The surface that this binder covered lies near the C-terminal end of a MarR family transcriptional regulator from Caulobacterales. It takes in one face of a helix, where greasy side chains sit among polar and charged ones, a second helical stretch, and a proline-rich loop. The binder was a helical miniprotein of 77 residues.

Target sequence: MHDHALPLSSYLSYLLYQTEQHRRAMAADLLAKHGLSFAKWVAMISLRRFGDLSMTRLAKLSATDRTTLTRSIDGLIADGLVAREASARDRRIVVIRLTDAGRTLLDRIRGEIRPLNQEVCAQLTTEEQATMTLYLQKMLGGLIVEPEWKQDVIAFSAPAPPETA

Starting binder sequence: MPSSSSSIAEFVEELIENNSDEEIIEKIEEILEEGSDSKDEKEILRALLALILIMYEAKSEEVWEAAREVYIKLLSR

Every structure and binding effect described here was computed, and nothing was measured. Each step mutated the best design so far, called the parent, and the result was compared with that parent.

The first step changed binder Tyr56 to Gln, in helix 3, and was predicted to make little difference. It exchanged an aromatic ring for a flexible amide, but neither the starting design nor the variant could be placed reliably on the target, so there were no contacts to compare. Tyr56 stayed.

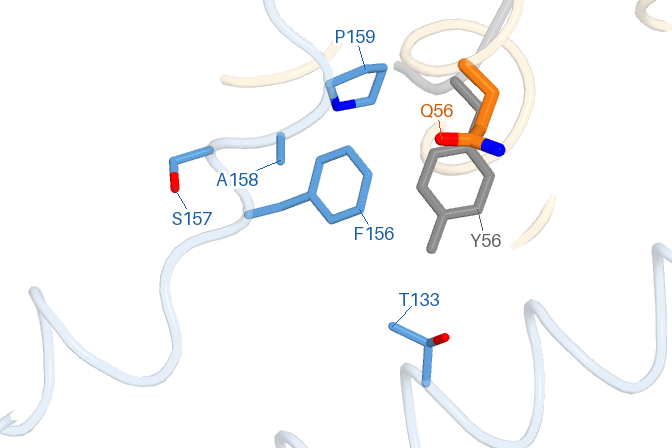
Tyr56 to Gln, with the old side chain in gray, the new one in orange, and target residues including Thr133, Phe156 and Pro159 in blue. Here and below, any dashes link polar atoms that lie close in one sampled model; a bond that most other predictions lack is treated as absent in the text.

Leu49 to Tyr, also in binder helix 3, was expected to hurt. Tyrosine is bulkier than leucine and carries a hydroxyl that needs water or a hydrogen-bond partner. Either feature might have been unwelcome, though without a trustworthy model of the complex that remained a guess. The mutation was dropped.

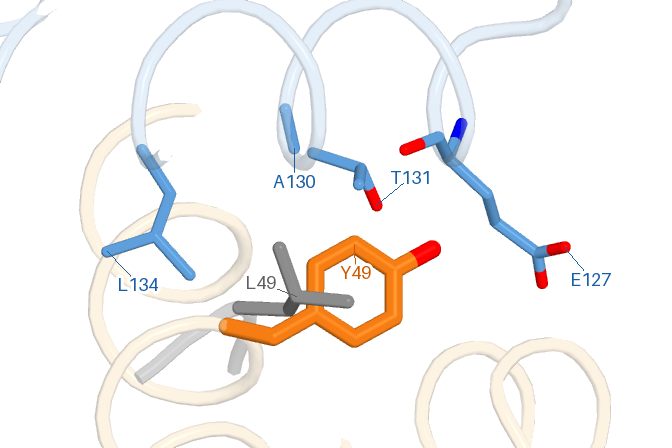
Leu49 to Tyr, shown with target Glu127, Ala130, Thr131 and Leu134.

In helix 4, changing binder Leu75 to Glu was predicted to be harmless but no help. A negative charge took the place of a hydrophobic side chain, and the binder's position on the target was as uncertain as before. The starting design remained the parent.

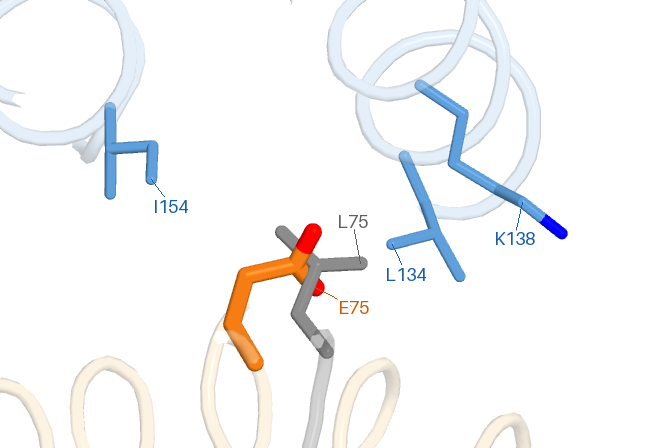
Leu75 to Glu, shown with target Leu134, Lys138 and Ile154.

At the same position, Leu75 to Phe was predicted to be helpful. The binder now took up a well-defined place on the target, with the new ring lying against target Leu134, Gln137, Lys138 and Ile154. Leucine and isoleucine offer hydrophobic surface, as do the carbon stems of glutamine and lysine. A broad ring probably spanned this patch, which joins the two helical stretches, in a way that neither leucine nor glutamate could. This variant became the parent.

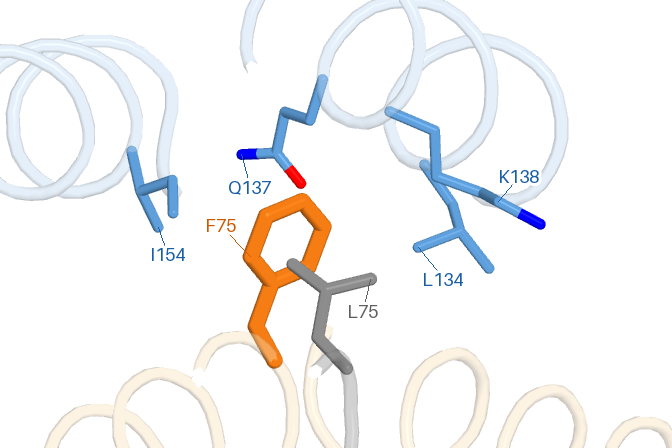
Leu75 to Phe, shown with target Leu134, Gln137, Lys138 and Ile154.

Next, Ser60 to Val, in the loop between binder helices 3 and 4, was expected to hurt badly. The serine had only grazed target Pro162, yet with valine the complex could no longer be modelled with confidence. So light a contact hardly explained the loss. One possibility is that the turn needed a small polar residue and tolerated a branched one poorly. Ser60 was retained.

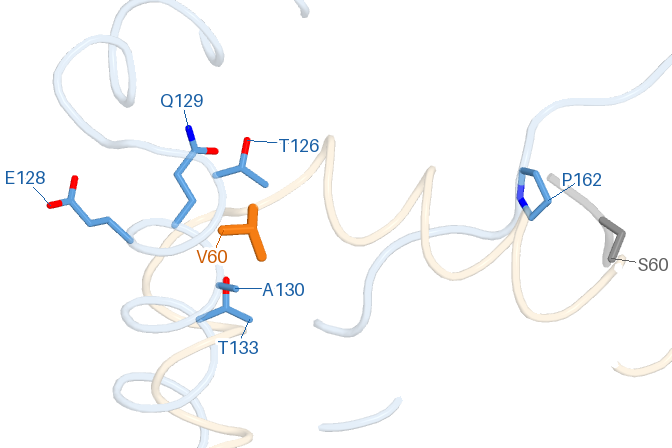
Ser60 to Val, with the variant laid onto the parent's pose and target residues including Thr126, Ala130, Thr133 and Pro162 drawn.

Ala58 to Phe, in the same binder loop, was predicted to be very harmful. Alanine had just brushed target Pro162, and the variant had no dependable placement at all. Aromatic rings often stack well on proline, but here the extra bulk may have crowded the target's loop or distorted the binder's own turn. The parent kept its alanine.

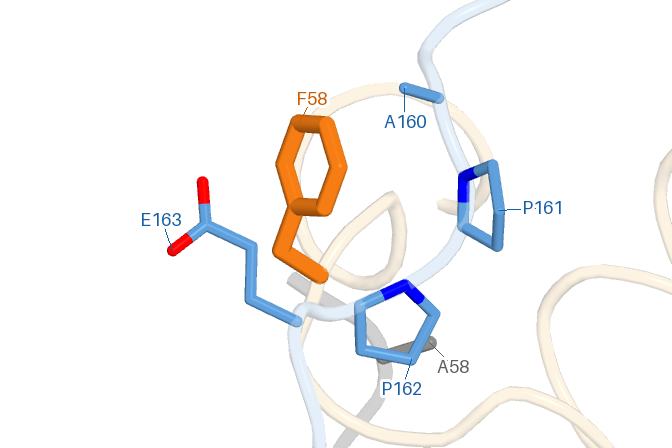
Ala58 to Phe, with the variant laid onto the parent's pose beside target Ala160, Pro161, Pro162 and Glu163.

Changing binder Tyr71 to His, in helix 4, was expected neither to help nor to hurt. Tyrosine had hydrogen-bonded to target Gln137 and rested against both that residue and Ile154. The smaller histidine kept the hydrogen bond and gave up the packing. Elsewhere, binder Leu45 gained contact with target Lys138, while binder Leu49 lost touch with target Leu134. The hydrogen bond may have been the useful part of this position, or the shifts may have offset one another. Tyr71 stayed.

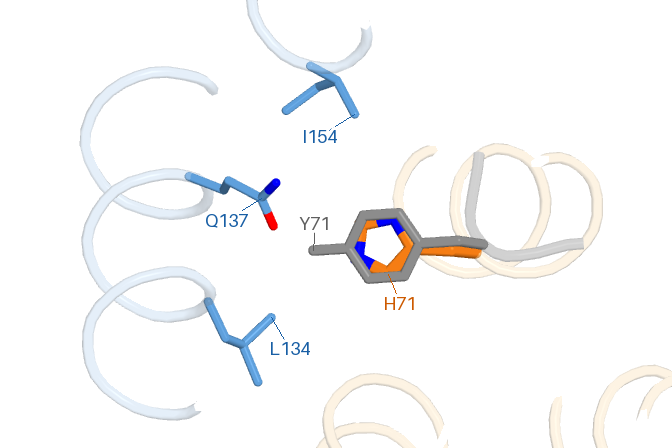
Tyr71 to His, shown with target Leu134, Gln137 and Ile154.

Back in binder helix 3, Leu49 to Ile was expected to help. Leucine had lain against target Ala130, Thr131 and Leu134, whereas isoleucine met only Thr131, so the contacts alone did not account for the gain. The two side chains are equal in size and similarly greasy, but isoleucine branches closer to the backbone. That shape may have let the helices sit together more comfortably, which would also fit the poor showing of the larger tyrosine. Ile49 was carried forward.

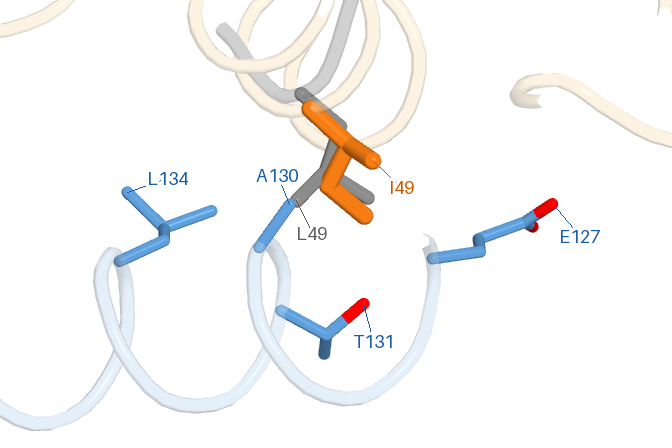
Leu49 to Ile, shown with target Glu127, Ala130, Thr131 and Leu134.

The next step combined Ile49 to Ser with Leu53 to Asn, and the pair was predicted to be severely harmful. In the parent, binder Ile49 had covered target Thr131, while binder Leu53, one helical turn along, had covered Thr126 and Ala130. With both made polar, no reliable arrangement of the two proteins emerged. The methyl groups of the target's threonines and alanine probably needed a nonpolar partner, although the damage could not be assigned to either mutation alone. Both were discarded.

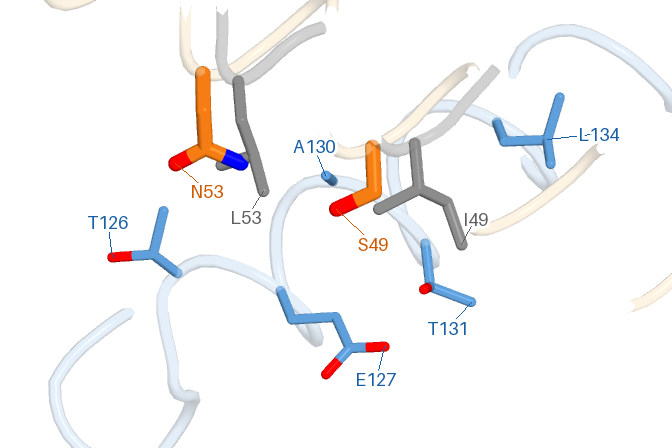
Ile49 to Ser and Leu53 to Asn, shown with target Thr126, Glu127, Ala130, Thr131 and Leu134.

Near the end of binder helix 4, Ser76 to Phe was predicted to be helpful. Serine had made no lasting contact with the target, but phenylalanine reached Lys150, Gln151 and Ile154 on its second helical stretch. Binder Ile49 also picked up contact with target Leu134. The ring likely extended the patch begun by neighbouring Phe75, covering more of target Ile154 and the stems of the polar residues around it. The new parent carried both phenylalanines.

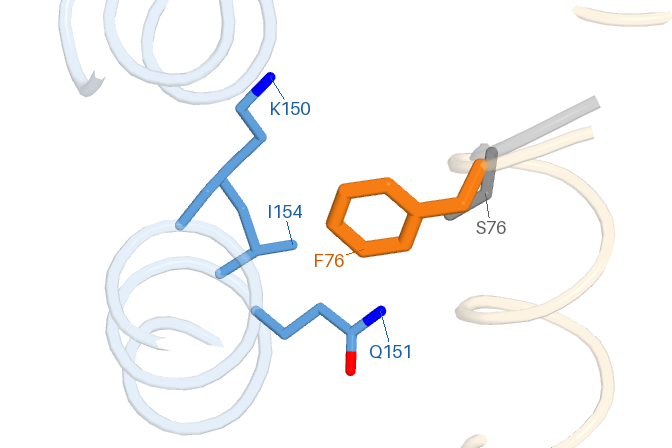
Ser76 to Phe, shown with target Lys150, Gln151 and Ile154.

Glu57 to Leu, at the end of binder helix 3, came out as neutral in the predictions. Neither side chain engaged the target consistently, so the added hydrophobic surface presumably had nothing to bury itself against. The mutation was not kept.

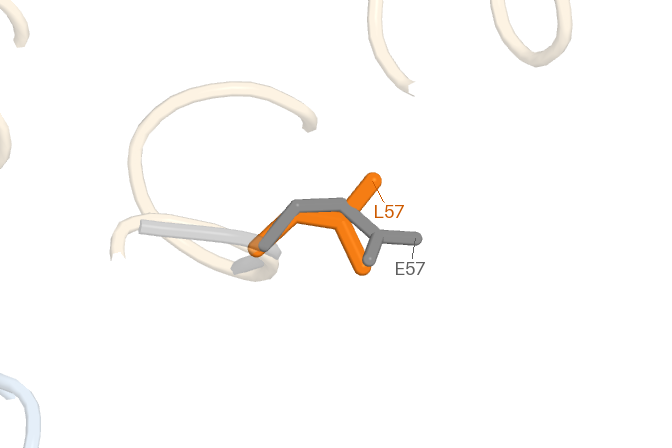
Glu57 to Leu, with no target residue close enough to be drawn.

Mutating binder Phe75 to Ser was expected to hurt a great deal. The ring's contacts with target Leu134, Gln137, Lys138 and Ile154 all disappeared, and serine formed nothing stable in their place. A short polar side chain apparently could not reach the patch, and Phe76 next door did not make up for it. Phe75 stayed.

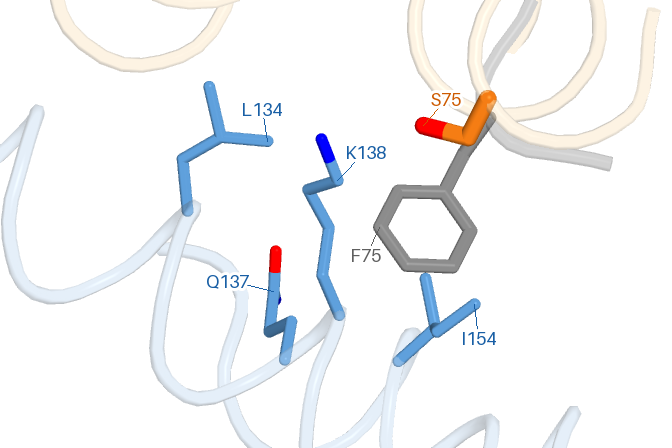
Phe75 to Ser, shown with target Leu134, Gln137, Lys138 and Ile154.

Phe75 to Ile followed, and it too was predicted to be very harmful. Isoleucine only skimmed target Leu134 and Gln137 and missed Lys138 and Ile154. Binder Tyr71 gained contact with target Leu134, but binder Trp64 lost its hydrogen bond to the backbone of target Ala160, suggesting a shift along helix 4. Together with the original leucine, this implied that being hydrophobic was not enough at position 75, and that the ring's reach and flat face mattered. The parent was unchanged.

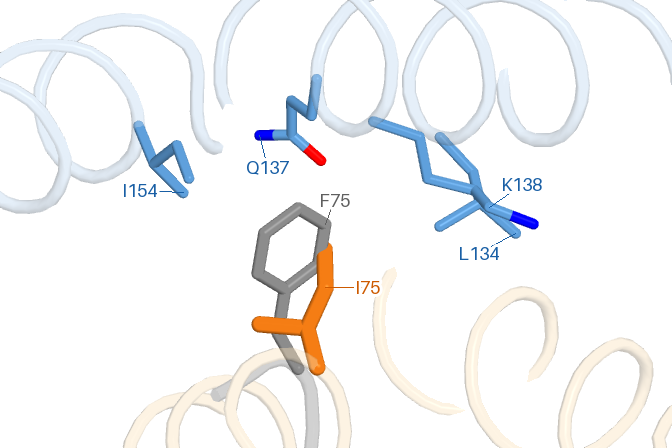
Phe75 to Ile, shown with target Leu134, Gln137, Lys138 and Ile154.

Leu45 to Asp in binder helix 3 and Glu61 to Tyr in helix 4 came together, and they were expected to help greatly. Leucine had sat against target Leu134 and Tyr135. Aspartate kept the Leu134 contact, let go of Tyr135 and formed a salt bridge with target Lys138. At the other end of the interface, the glutamate had scarcely reached target Pro162, whereas tyrosine settled against Pro161.

Both changes made chemical sense, since a carboxylate complements the positive tip of lysine and an aromatic face suits the ring of proline. Neither was tried alone, so their shares of the gain were unknown. Both passed into the new parent.

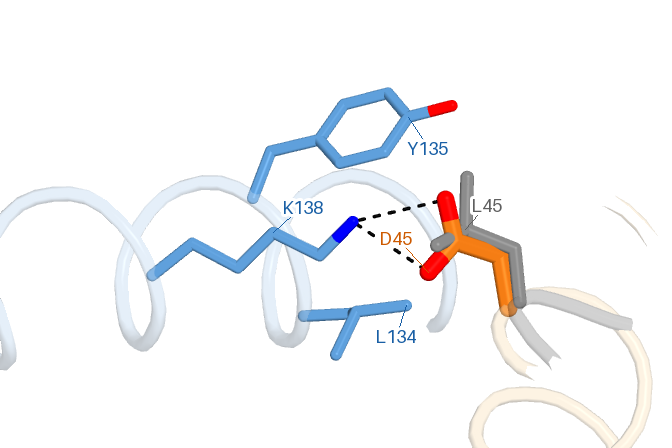
Leu45 to Asp, shown with target Leu134, Tyr135 and Lys138.

Over in binder helix 1, Ala9 to Leu was predicted to be harmless, without being an improvement. The backbone hydrogen bond from this position to target Glu127 survived, as a bond made by the main chain often does when the side chain changes. Leucine added contact with target Thr126, but that seemed to be worth little, and Ala9 remained.

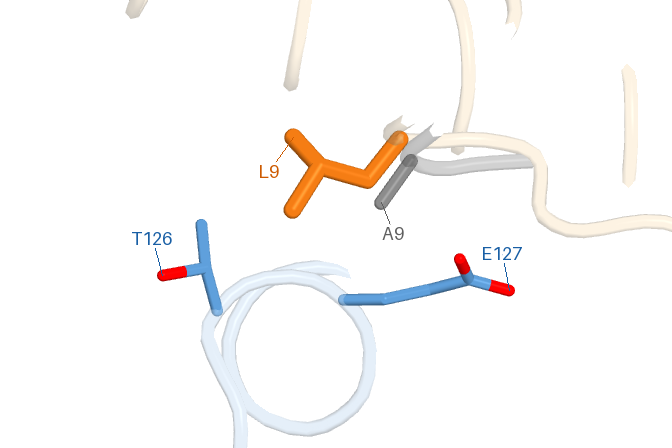
Ala9 to Leu, shown with target Thr126 and Glu127.

With Leu48 to Phe, in binder helix 3, no real change was expected. The ring leaned on target Leu134 just as leucine had. However, binder Ile49 lost its contact with Leu134, and binder Phe75 lost both Leu134 and Lys138. The larger side chain seemed to take over surface that its neighbours had already covered, for no net benefit. Leu48 was retained.

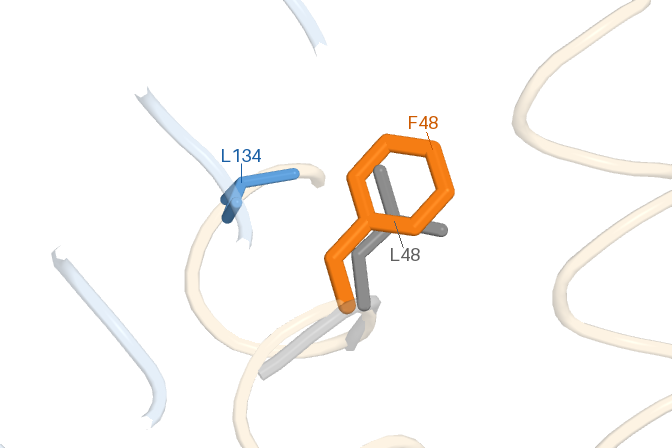
Leu48 to Phe, shown with target Leu134.

The best design overall therefore carried five mutations: Leu45 to Asp, Leu49 to Ile, Glu61 to Tyr, Leu75 to Phe and Ser76 to Phe. It was predicted to be far better than the starting design, and its interface was modelled with confidence.

Final binder sequence: MPSSSSSIAEFVEELIENNSDEEIIEKIEEILEEGSDSKDEKEIDRALIALILIMYEAKSYEVWEAAREVYIKLFFR

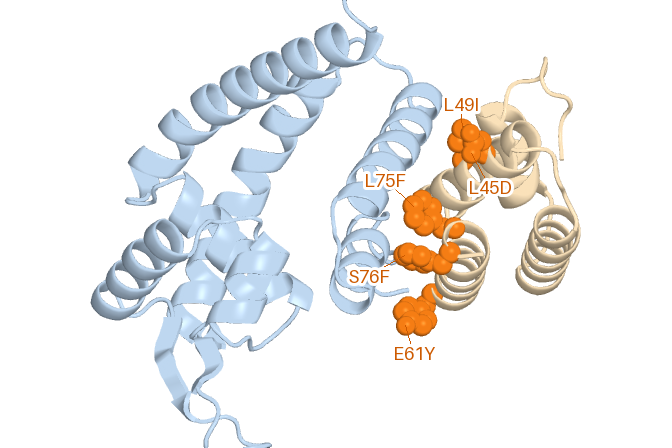
The whole final complex, with the target in pale blue, the binder in pale orange, and the side chains that differ from the start as orange spheres.

For this target, the predictions favored an aromatic anchor at the end of binder helix 4. The best-supported position was 75, where phenylalanine covered target Leu134, Gln137, Lys138 and Ile154 and outdid every alternative tried. A second phenylalanine at 76 extended the cover to target Lys150 and Gln151. Along helix 3, they favored a strip of medium-sized hydrophobic side chains, with Leu48, Ile49, Ile52 and Leu53 facing the target helix from Thr126 to Leu134. They also favored, as a pair, an acid at binder position 45 beside target Lys138 and an aromatic ring at 61 against target Pro161.

Other modelled contacts were less thoroughly tested. Binder Met55, Tyr56 and Trp64 lay along the proline-rich loop, with the tryptophan hydrogen-bonding to its backbone. Binder residues 7 to 9 hydrogen-bonded to target Glu127, and either tyrosine or histidine at 71 served as a partner for target Gln137.

The predictions argued against giving up the ring at binder position 75, placing tyrosine at 49, making 49 and 53 polar together, or putting larger hydrophobic residues into the loop at 58 and 60. Extra hydrophobic bulk at 9, 48 or 57 brought no expected gain. It was favored where it met target surface that the binder had yet to cover well, as the rings at 75 and 76 did.